The target was the Halobacterial output domain-containing protein from Natrinema salaciae.

Target sequence: MAPIEGAQSRSATVVWERDITMPSRQAVYEPETDGTPVTAIVRVLKDATPTDSATLPPLFDSIDPEAVNALYSDDDRTEYPRLTFTHDRFLVTIDRTRRITVREIR

Starting binder sequence: EWREISLLELELSPKLPKEKREAVKRLIKNAVKSVGSIEESDLGKAYVIESGNRRIEVYPKNKDYSKYTIRIYEKEQ

Structure prediction before any mutation:
């Protein structure tokens, strides 16, 4: 029984941004498939972008892609930096295990 | 009057190899290039740069466990 109908969806509180339809997408960088970390970031951004929406601007408008690749390409490292940056309407994070998260920030 | 238009956050591990230092410098220099440049001696310091209708805040936390937060604002209206 779920008697919480309607009342919560009208509140514009901080809790509700988790519940709005702004999907997050996640993937781990796959060297043999992606080739480079930047390619993996582009892949996740494409997955997060509806097929009928405008194309995203180039990633190099937001960060230096050669620097990203230099920080994350070394496959024998057990710990990587954490990097978060905005790109268009998205917040992009690559974490210390090279997991990429893309979340729309409106 | 200032609106945040861009964010970059970078948390380094304590054992980042020296060879990765140039990549960190490139990220930071790229993030601030629209307002000015920084010297390597400025890394690890907090500062604000304003130029025209842009403002950049750089907040390095701790050089041993370096965390850089760069926020770019634009003055509008």
């Amino acid at each position: 029984m779920a008697p919480i109908e309607g009342a919560q969806s009208r509140s514009a509180t901080v809790v509700w941004e988790r519940d709005i339809t702004m999907p997050s997408r996640q993937a781990v960088y796959e060297p043999e498939t992606d080739g480079t970390p930047v390619t993996a970031i582009v892949r996740v951004l494409k997955d997060a972008t509806p097929t009928d929406s405008a194309t995203l601007p180039p990633l190099f408008d937001s960060i230096d892609p050669e620097a990203v690749n230099a920080l994350y390409s070394d496959d024998d490292r057990t710990e990587y930096p954490r990097l978060t940056f905005t790109h268009d309407r998205f917040l992009v994070t690559i974490d210390r295990t090279r997991r990429i998260t893309v979340r729309e920030i409106r | 009057e200032w609106r945040e238009i861009s964010l970059l956050e970078l948390e380094l591990s304590p054992k980042l190899p020296k060879e990765k230092r140039e990549a960190v410098k490139r990220l930071i220099k790229n993030a601030v290039k629209s307002v000015g440049s920084i010297e390597e001696s400025d890394l690890g310091k907090a500062y604000v740069i304003e130029s025209g209708n842009r403002r950049i805040e750089v907040y390095p936390k701790n050089k041993d466990y370096s965390k850089y937060t760069i926020r770019i604002y634009e003055k509008e209206q």

Every structure and outcome here was predicted by a computational model, and none was tested experimentally.

## Round 1

A46N/V48I outperformed the starting design in silico and became the running best. In the binder's second strand, Val48 had made no lasting contact, whereas the longer Ile48 just reached target Ile4. Loop position 46 stayed off the target. The added hydrophobic contact may have helped, but the edits were not tried separately.

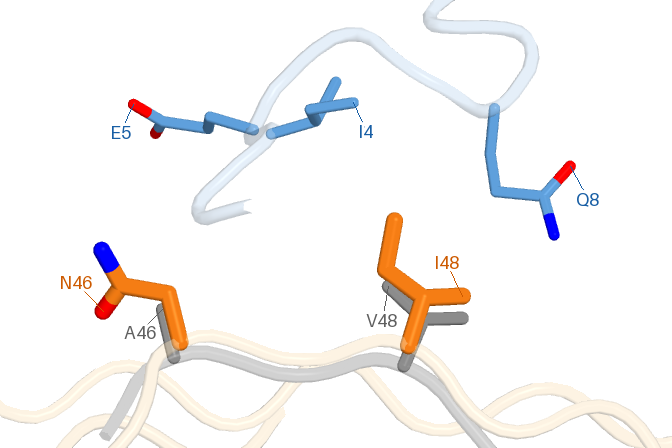
V48I and A46N near target Ile4, Glu5 and Gln8, with old side chains gray, new ones orange and target residues blue. These views use one predicted model apiece and draw its polar contacts as dashes; the discussion ignores those that don't recur across predictions.

## Round 2

L7F/D64P left the prediction about level and was not kept. In the binder's first strand, Phe7 retained leucine's backbone hydrogen bonds to target Thr86 and its packing against target Trp16, and also reached target Thr84. Binder loop position 64 made no lasting contact either way. Elsewhere, binder Leu8 met target Phe85, while binder Arg55 approached the like-charged target Arg10, possibly offsetting the extra packing.

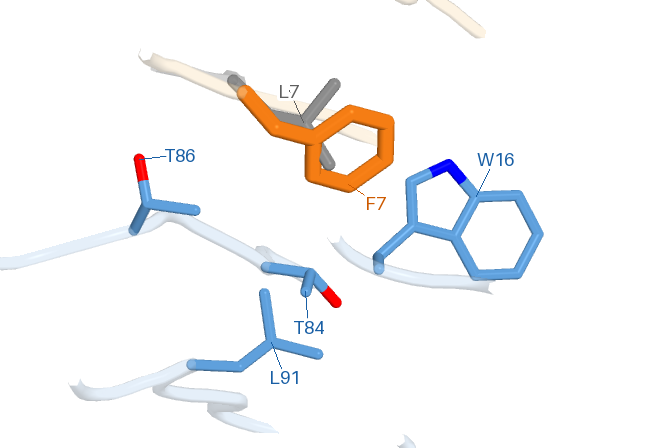
L7F beside target Trp16, Thr84, Thr86 and Leu91.

## Round 3

With L7T/N30Y/R55D, the modelled interface deteriorated sharply, and the edits were dropped. Binder Thr7 kept leucine's contacts. On the binder's first helix, Asn30 had rested against target Asp64; Tyr30 extended over target Phe60, Ser62 and Ile63 too, hydrogen bonding to the Phe60 backbone. Binder Asp55 gained a salt bridge to target Arg10. The binder also shifted, so the added contacts may have come at the expense of overall fit.

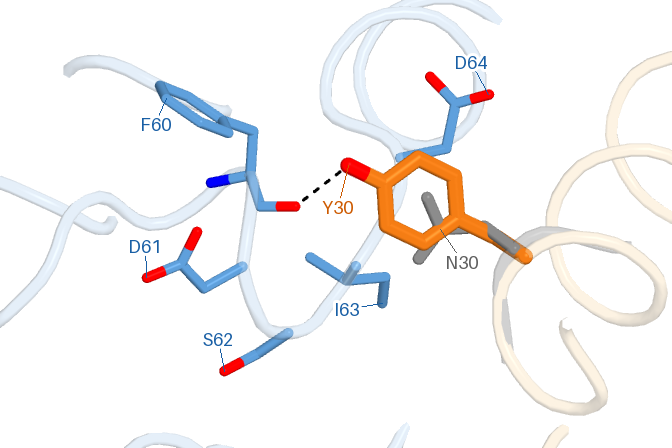
N30Y beside target Phe60 through Asp64.

## Round 4

W2Y/I5V/V32L came out behind in the prediction and was set aside. Binder Trp2 had grazed target Ala12 and Thr13, and the smaller tyrosine lost that touch. Binder position 5 still brushed target Thr86, and helix position 32 remained out of contact. The binder moved on the target, but these small contact changes did not clearly explain the decline.

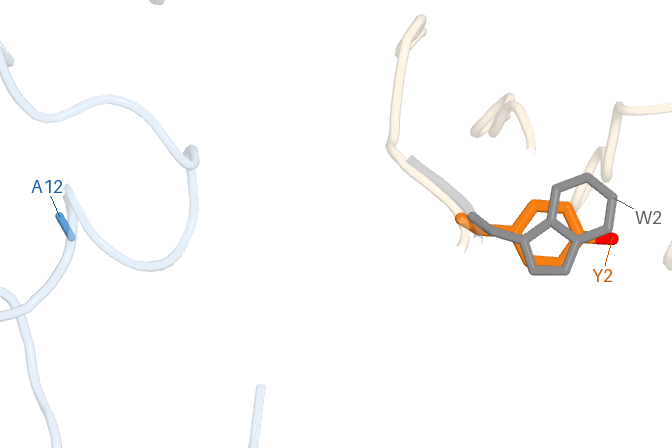
W2Y near target Ala12.

## Round 5

The modelled interface improved with L7F/A31Y/P60V, which became the running best. Binder Phe7 kept the backbone bonds to target Thr86 and lay against target Thr84 instead of Trp16. Binder Tyr31 lightly touched target Ser62, which alanine had not, while Val60, like the proline, made no lasting contact.

The binder repositioned: its Ser6 gained a hydrogen bond to target Thr86, and its Lys20 traded a salt bridge with target Asp74 for a bond to the target Leu71 backbone. Since L7F had brought no net gain in round 2, its companions may have mattered, perhaps with valine suiting the binder's third strand better than proline.

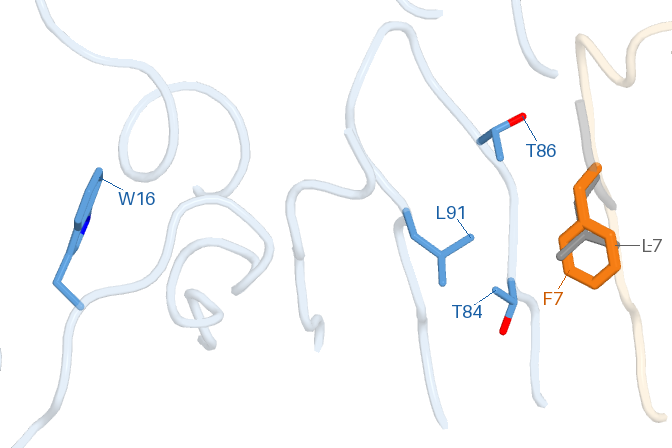
L7F with target Trp16, Thr84, Thr86 and Leu91.

## Round 6

L8E/L27A underperformed badly in silico and was discarded. Binder Leu8, on the first strand, had packed against target Ile63 and Leu83, and binder Leu27, on the helix, against target Ile63 and Ala67. The variant could not be placed with confidence. Putting a charge into this hydrophobic cluster while shrinking a neighbor probably disrupted it.

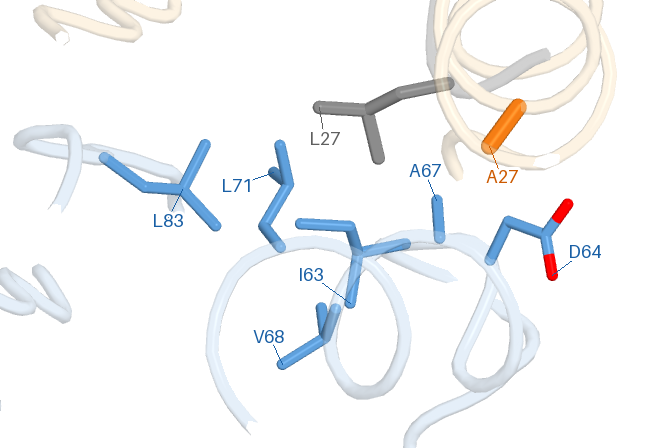
L27A among target Ile63, Asp64, Ala67, Val68, Leu71 and Leu83.

## Round 7

E11D/R26H fell behind the running best in the prediction and was not adopted. Binder Asp11 kept glutamate's backbone bond to target Arg82 and added a salt bridge and hydrogen bond with target Arg96. Binder Arg26 had formed salt bridges with target Asp64 and Glu66, but the shorter, mostly neutral histidine only skimmed Asp64. Binder Lys20 also lost target Leu71. The losses along the helix plausibly outweighed the strand's gain.

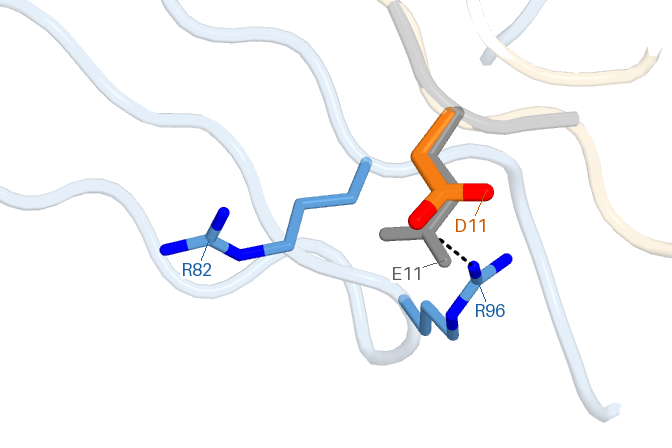
E11D beside target Arg82 and Arg96.

## Round 8

F7N/E9T underperformed in silico, so the running best stood. Both binder positions kept their backbone hydrogen bonds, 7 to target Thr86 and 9 to target Thr84. The small, polar Asn7 lost the ring's packing against Thr84, however, suggesting that side chains mattered in addition to strand pairing.

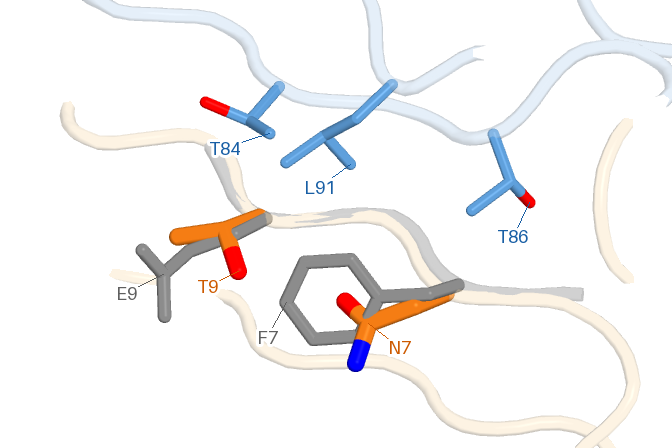
F7N and E9T opposite target Thr84, Thr86 and Leu91.

## Round 9

The modelled interface deteriorated with F7L/Y47S, and neither edit was kept. Binder Leu7 preserved the backbone bonds but no longer covered target Thr84. Binder position 47 had no lasting contact as tyrosine or serine. On the helix, binder Lys20 lost packing against target Leu71, and binder Arg26 against target Asp64 and Ala67. Losing either aromatic ring could have contributed.

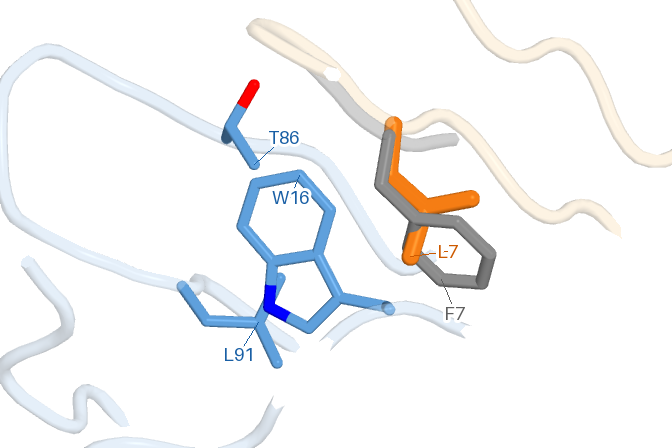
F7L near target Trp16, Thr86 and Leu91.

## Round 10

Y47F/K61E came out ahead in the prediction and was carried forward as the running best. Without tyrosine's hydroxyl, binder Phe47 settled against target Met1, a suitably nonpolar partner. Binder position 61 stayed off the target despite its charge reversal. The first strand gained contacts as well: binder Phe7 met target Trp16, and binder Glu9 and Glu11 respectively formed a salt bridge with and packed against target Arg82. Neither edit could be credited alone.

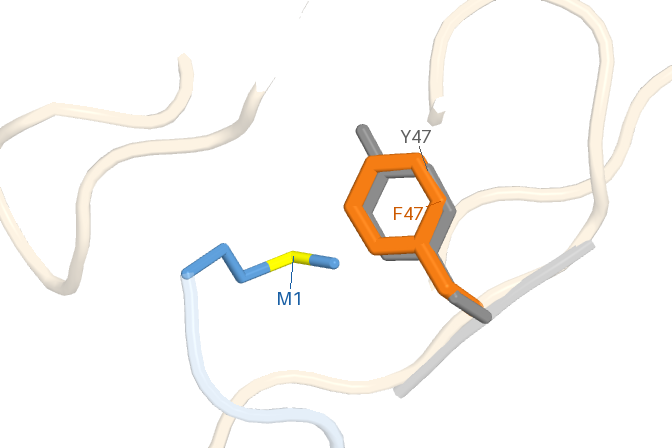
Y47F beside target Met1.

## Round 11

L10E/E11Q came out far behind in the prediction and was dropped. Binder Leu10 had rested on target Pro81 and Leu83, while binder Glu11 had formed salt bridges with target Arg82 and Arg96. No reliable binding arrangement emerged for the variant. The edits likely placed a charge against a nonpolar surface and removed one where it had partners.

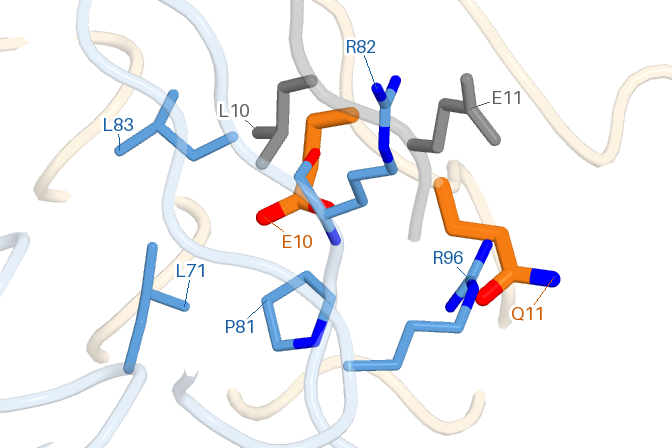
L10E and E11Q near target Leu71, Pro81, Arg82, Leu83 and Arg96.

## Round 12

R26L/N30K/R55T underperformed by a wide margin in silico and was not retained. Binder Leu26 gave up arginine's salt bridges to target Asp64 and Glu66, only grazing the former. Binder Lys30 still lay against Asp64 but lost asparagine's hydrogen bond, so its positive charge apparently did not substitute for the arginine. Binder position 55 remained out of contact, and binder Asp42 and Phe47 came away from target Met1.

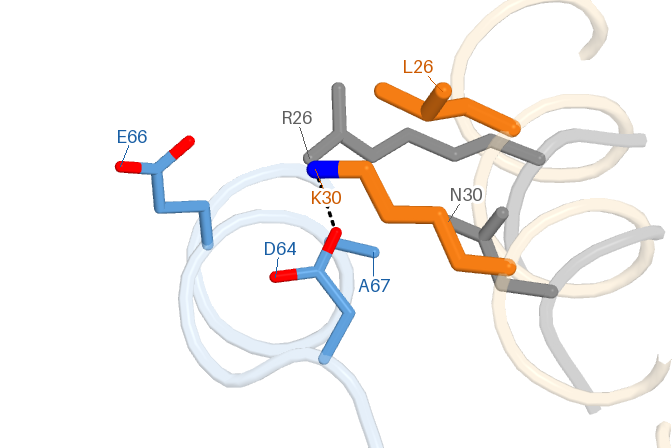
R26L and N30K facing target Asp64, Glu66 and Ala67.

## Round 13

With A23T/I38D/E39P, the modelled interface deteriorated, leaving the running best unchanged. On the helix, binder Thr23 added target Ala67 to alanine's contact with target Leu71. In the loop, binder Asp38 lost isoleucine's faint touch on target Met1, and position 39 stayed clear. Binder Leu10, Glu11 and Lys20 each lost an interaction, possibly because the branched threonine crowded the helix, though the loop edits could also have been responsible.

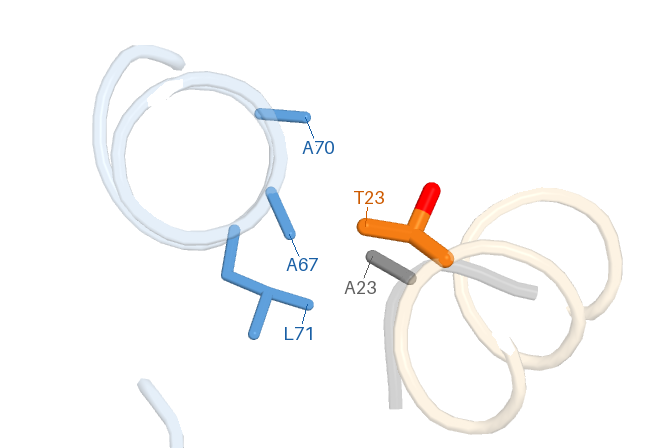
A23T against target Ala67, Ala70 and Leu71.

## Round 14

E11F/L12F fell far behind in the prediction and was discarded. Binder Glu11 had paired with target Arg82 and Arg96, and the backbone of binder Leu12, in the following loop, had bonded to Arg96. The model found no dependable placement for the variant. Adjacent bulky, uncharged rings probably suited this basic patch poorly.

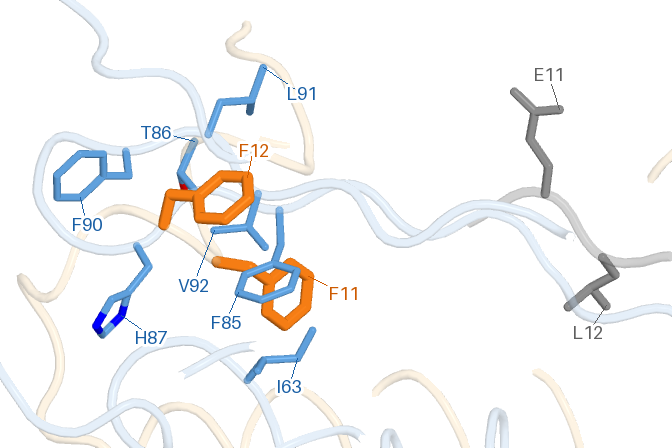
E11F and L12F with target Ile63, Phe85, Thr86, His87, Phe90, Leu91 and Val92.

## Round 15

P14K/A23L underperformed in silico and was not kept. Binder Lys14 lost the loop proline's light contact with target Glu79. Binder Leu23 touched target Ala70 as well as Leu71, but binder Phe7, Leu10 and Lys20 lost packing against target Trp16, Pro81 and Leu71, respectively. As in round 13, a larger residue at 23 may have displaced its neighbors; removing the proline may also have loosened the loop.

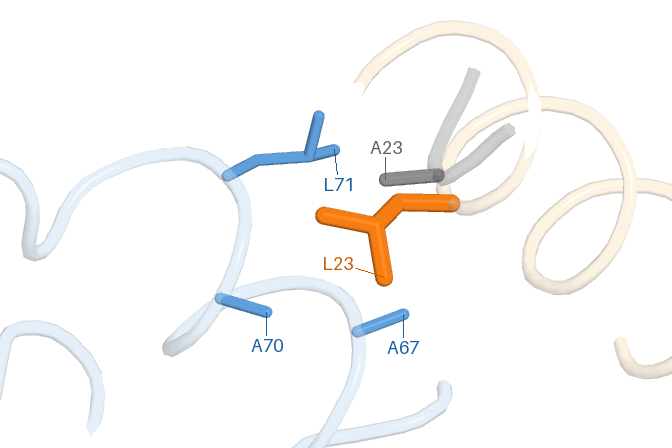
A23L against target Ala67, Ala70 and Leu71.

## Round 16

The modelled interface deteriorated with K20N/R26L, which was also left behind. Binder Asn20 still touched target Leu71 but, being shorter than lysine, lost the hydrogen bonds to the backbone of target Leu71 and Ser73. Binder Leu26 kept only the packing on target Ala67, forfeiting the salt bridges. Binder Glu11 also lost its salt bridge to target Arg82. The helix appeared to depend on its long, basic side chains.

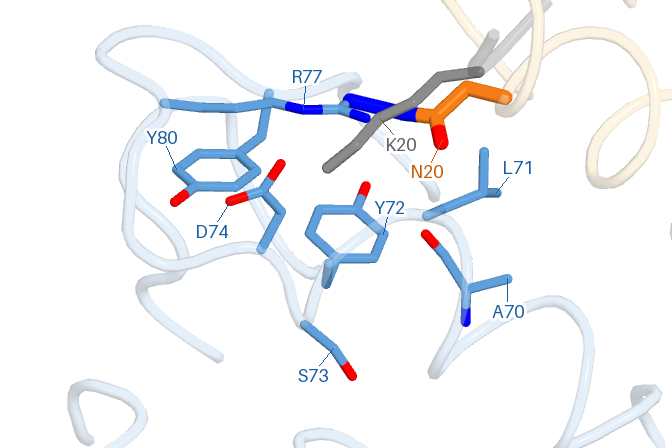
K20N near target Ala70 through Asp74, Arg77 and Tyr80.

## What the predictions favored

The best design overall came from round 10 and carried L7F/A31Y/A46N/Y47F/V48I/P60V/K61E. It far outperformed the starting design in silico, with a confidently predicted interface.

Final binder sequence: EWREISFLELELSPKLPKEKREAVKRLIKNYVKSVGSIEESDLGKNFIIESGNRRIEVYVENKDYSKYTIRIYEKEQ

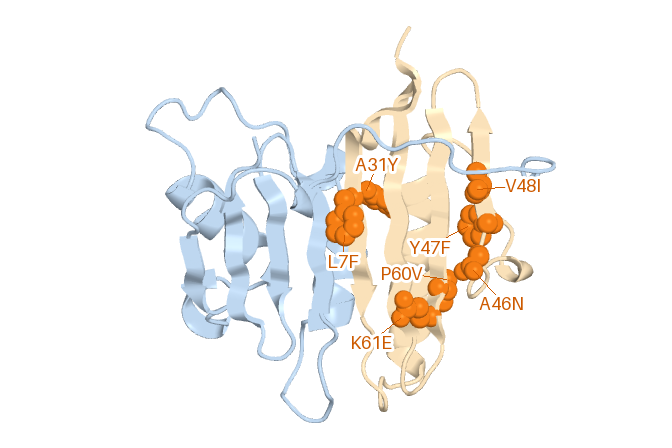
The final complex, with the target pale blue, the binder pale orange and side chains that differ from the start as orange spheres.

Because edits always came in groups, preferences at single positions remained inferences. The predictions favored a binder strand pairing through the backbone of positions 7, 9 and 11 with target Thr86, Thr84 and Arg82. The favored side chains were an aromatic at 7 over target Trp16 and Thr84, leucines at 8 and 10 against target Leu83, and glutamates at 9 and 11 by the target's arginines.

On the binder's helix, they favored Lys20 reaching the target backbone at Leu71 and Ser73, a small Ala23 against Leu71, and a hydrophobic Leu27 against target Ile63 and Ala67. Binder Arg26 complemented the acidic target Asp64 and Glu66, with binder Asn30 also bonding to Asp64. Nonpolar binder residues at 47 to 49 covered target Met1 and Ile4.

The predictions disfavored charges at binder positions 8 and 10, loss of the acid at 11, replacement of Arg26, and extra bulk at 23. Added local contacts were not enough when the rest of the modelled interface shifted or loosened.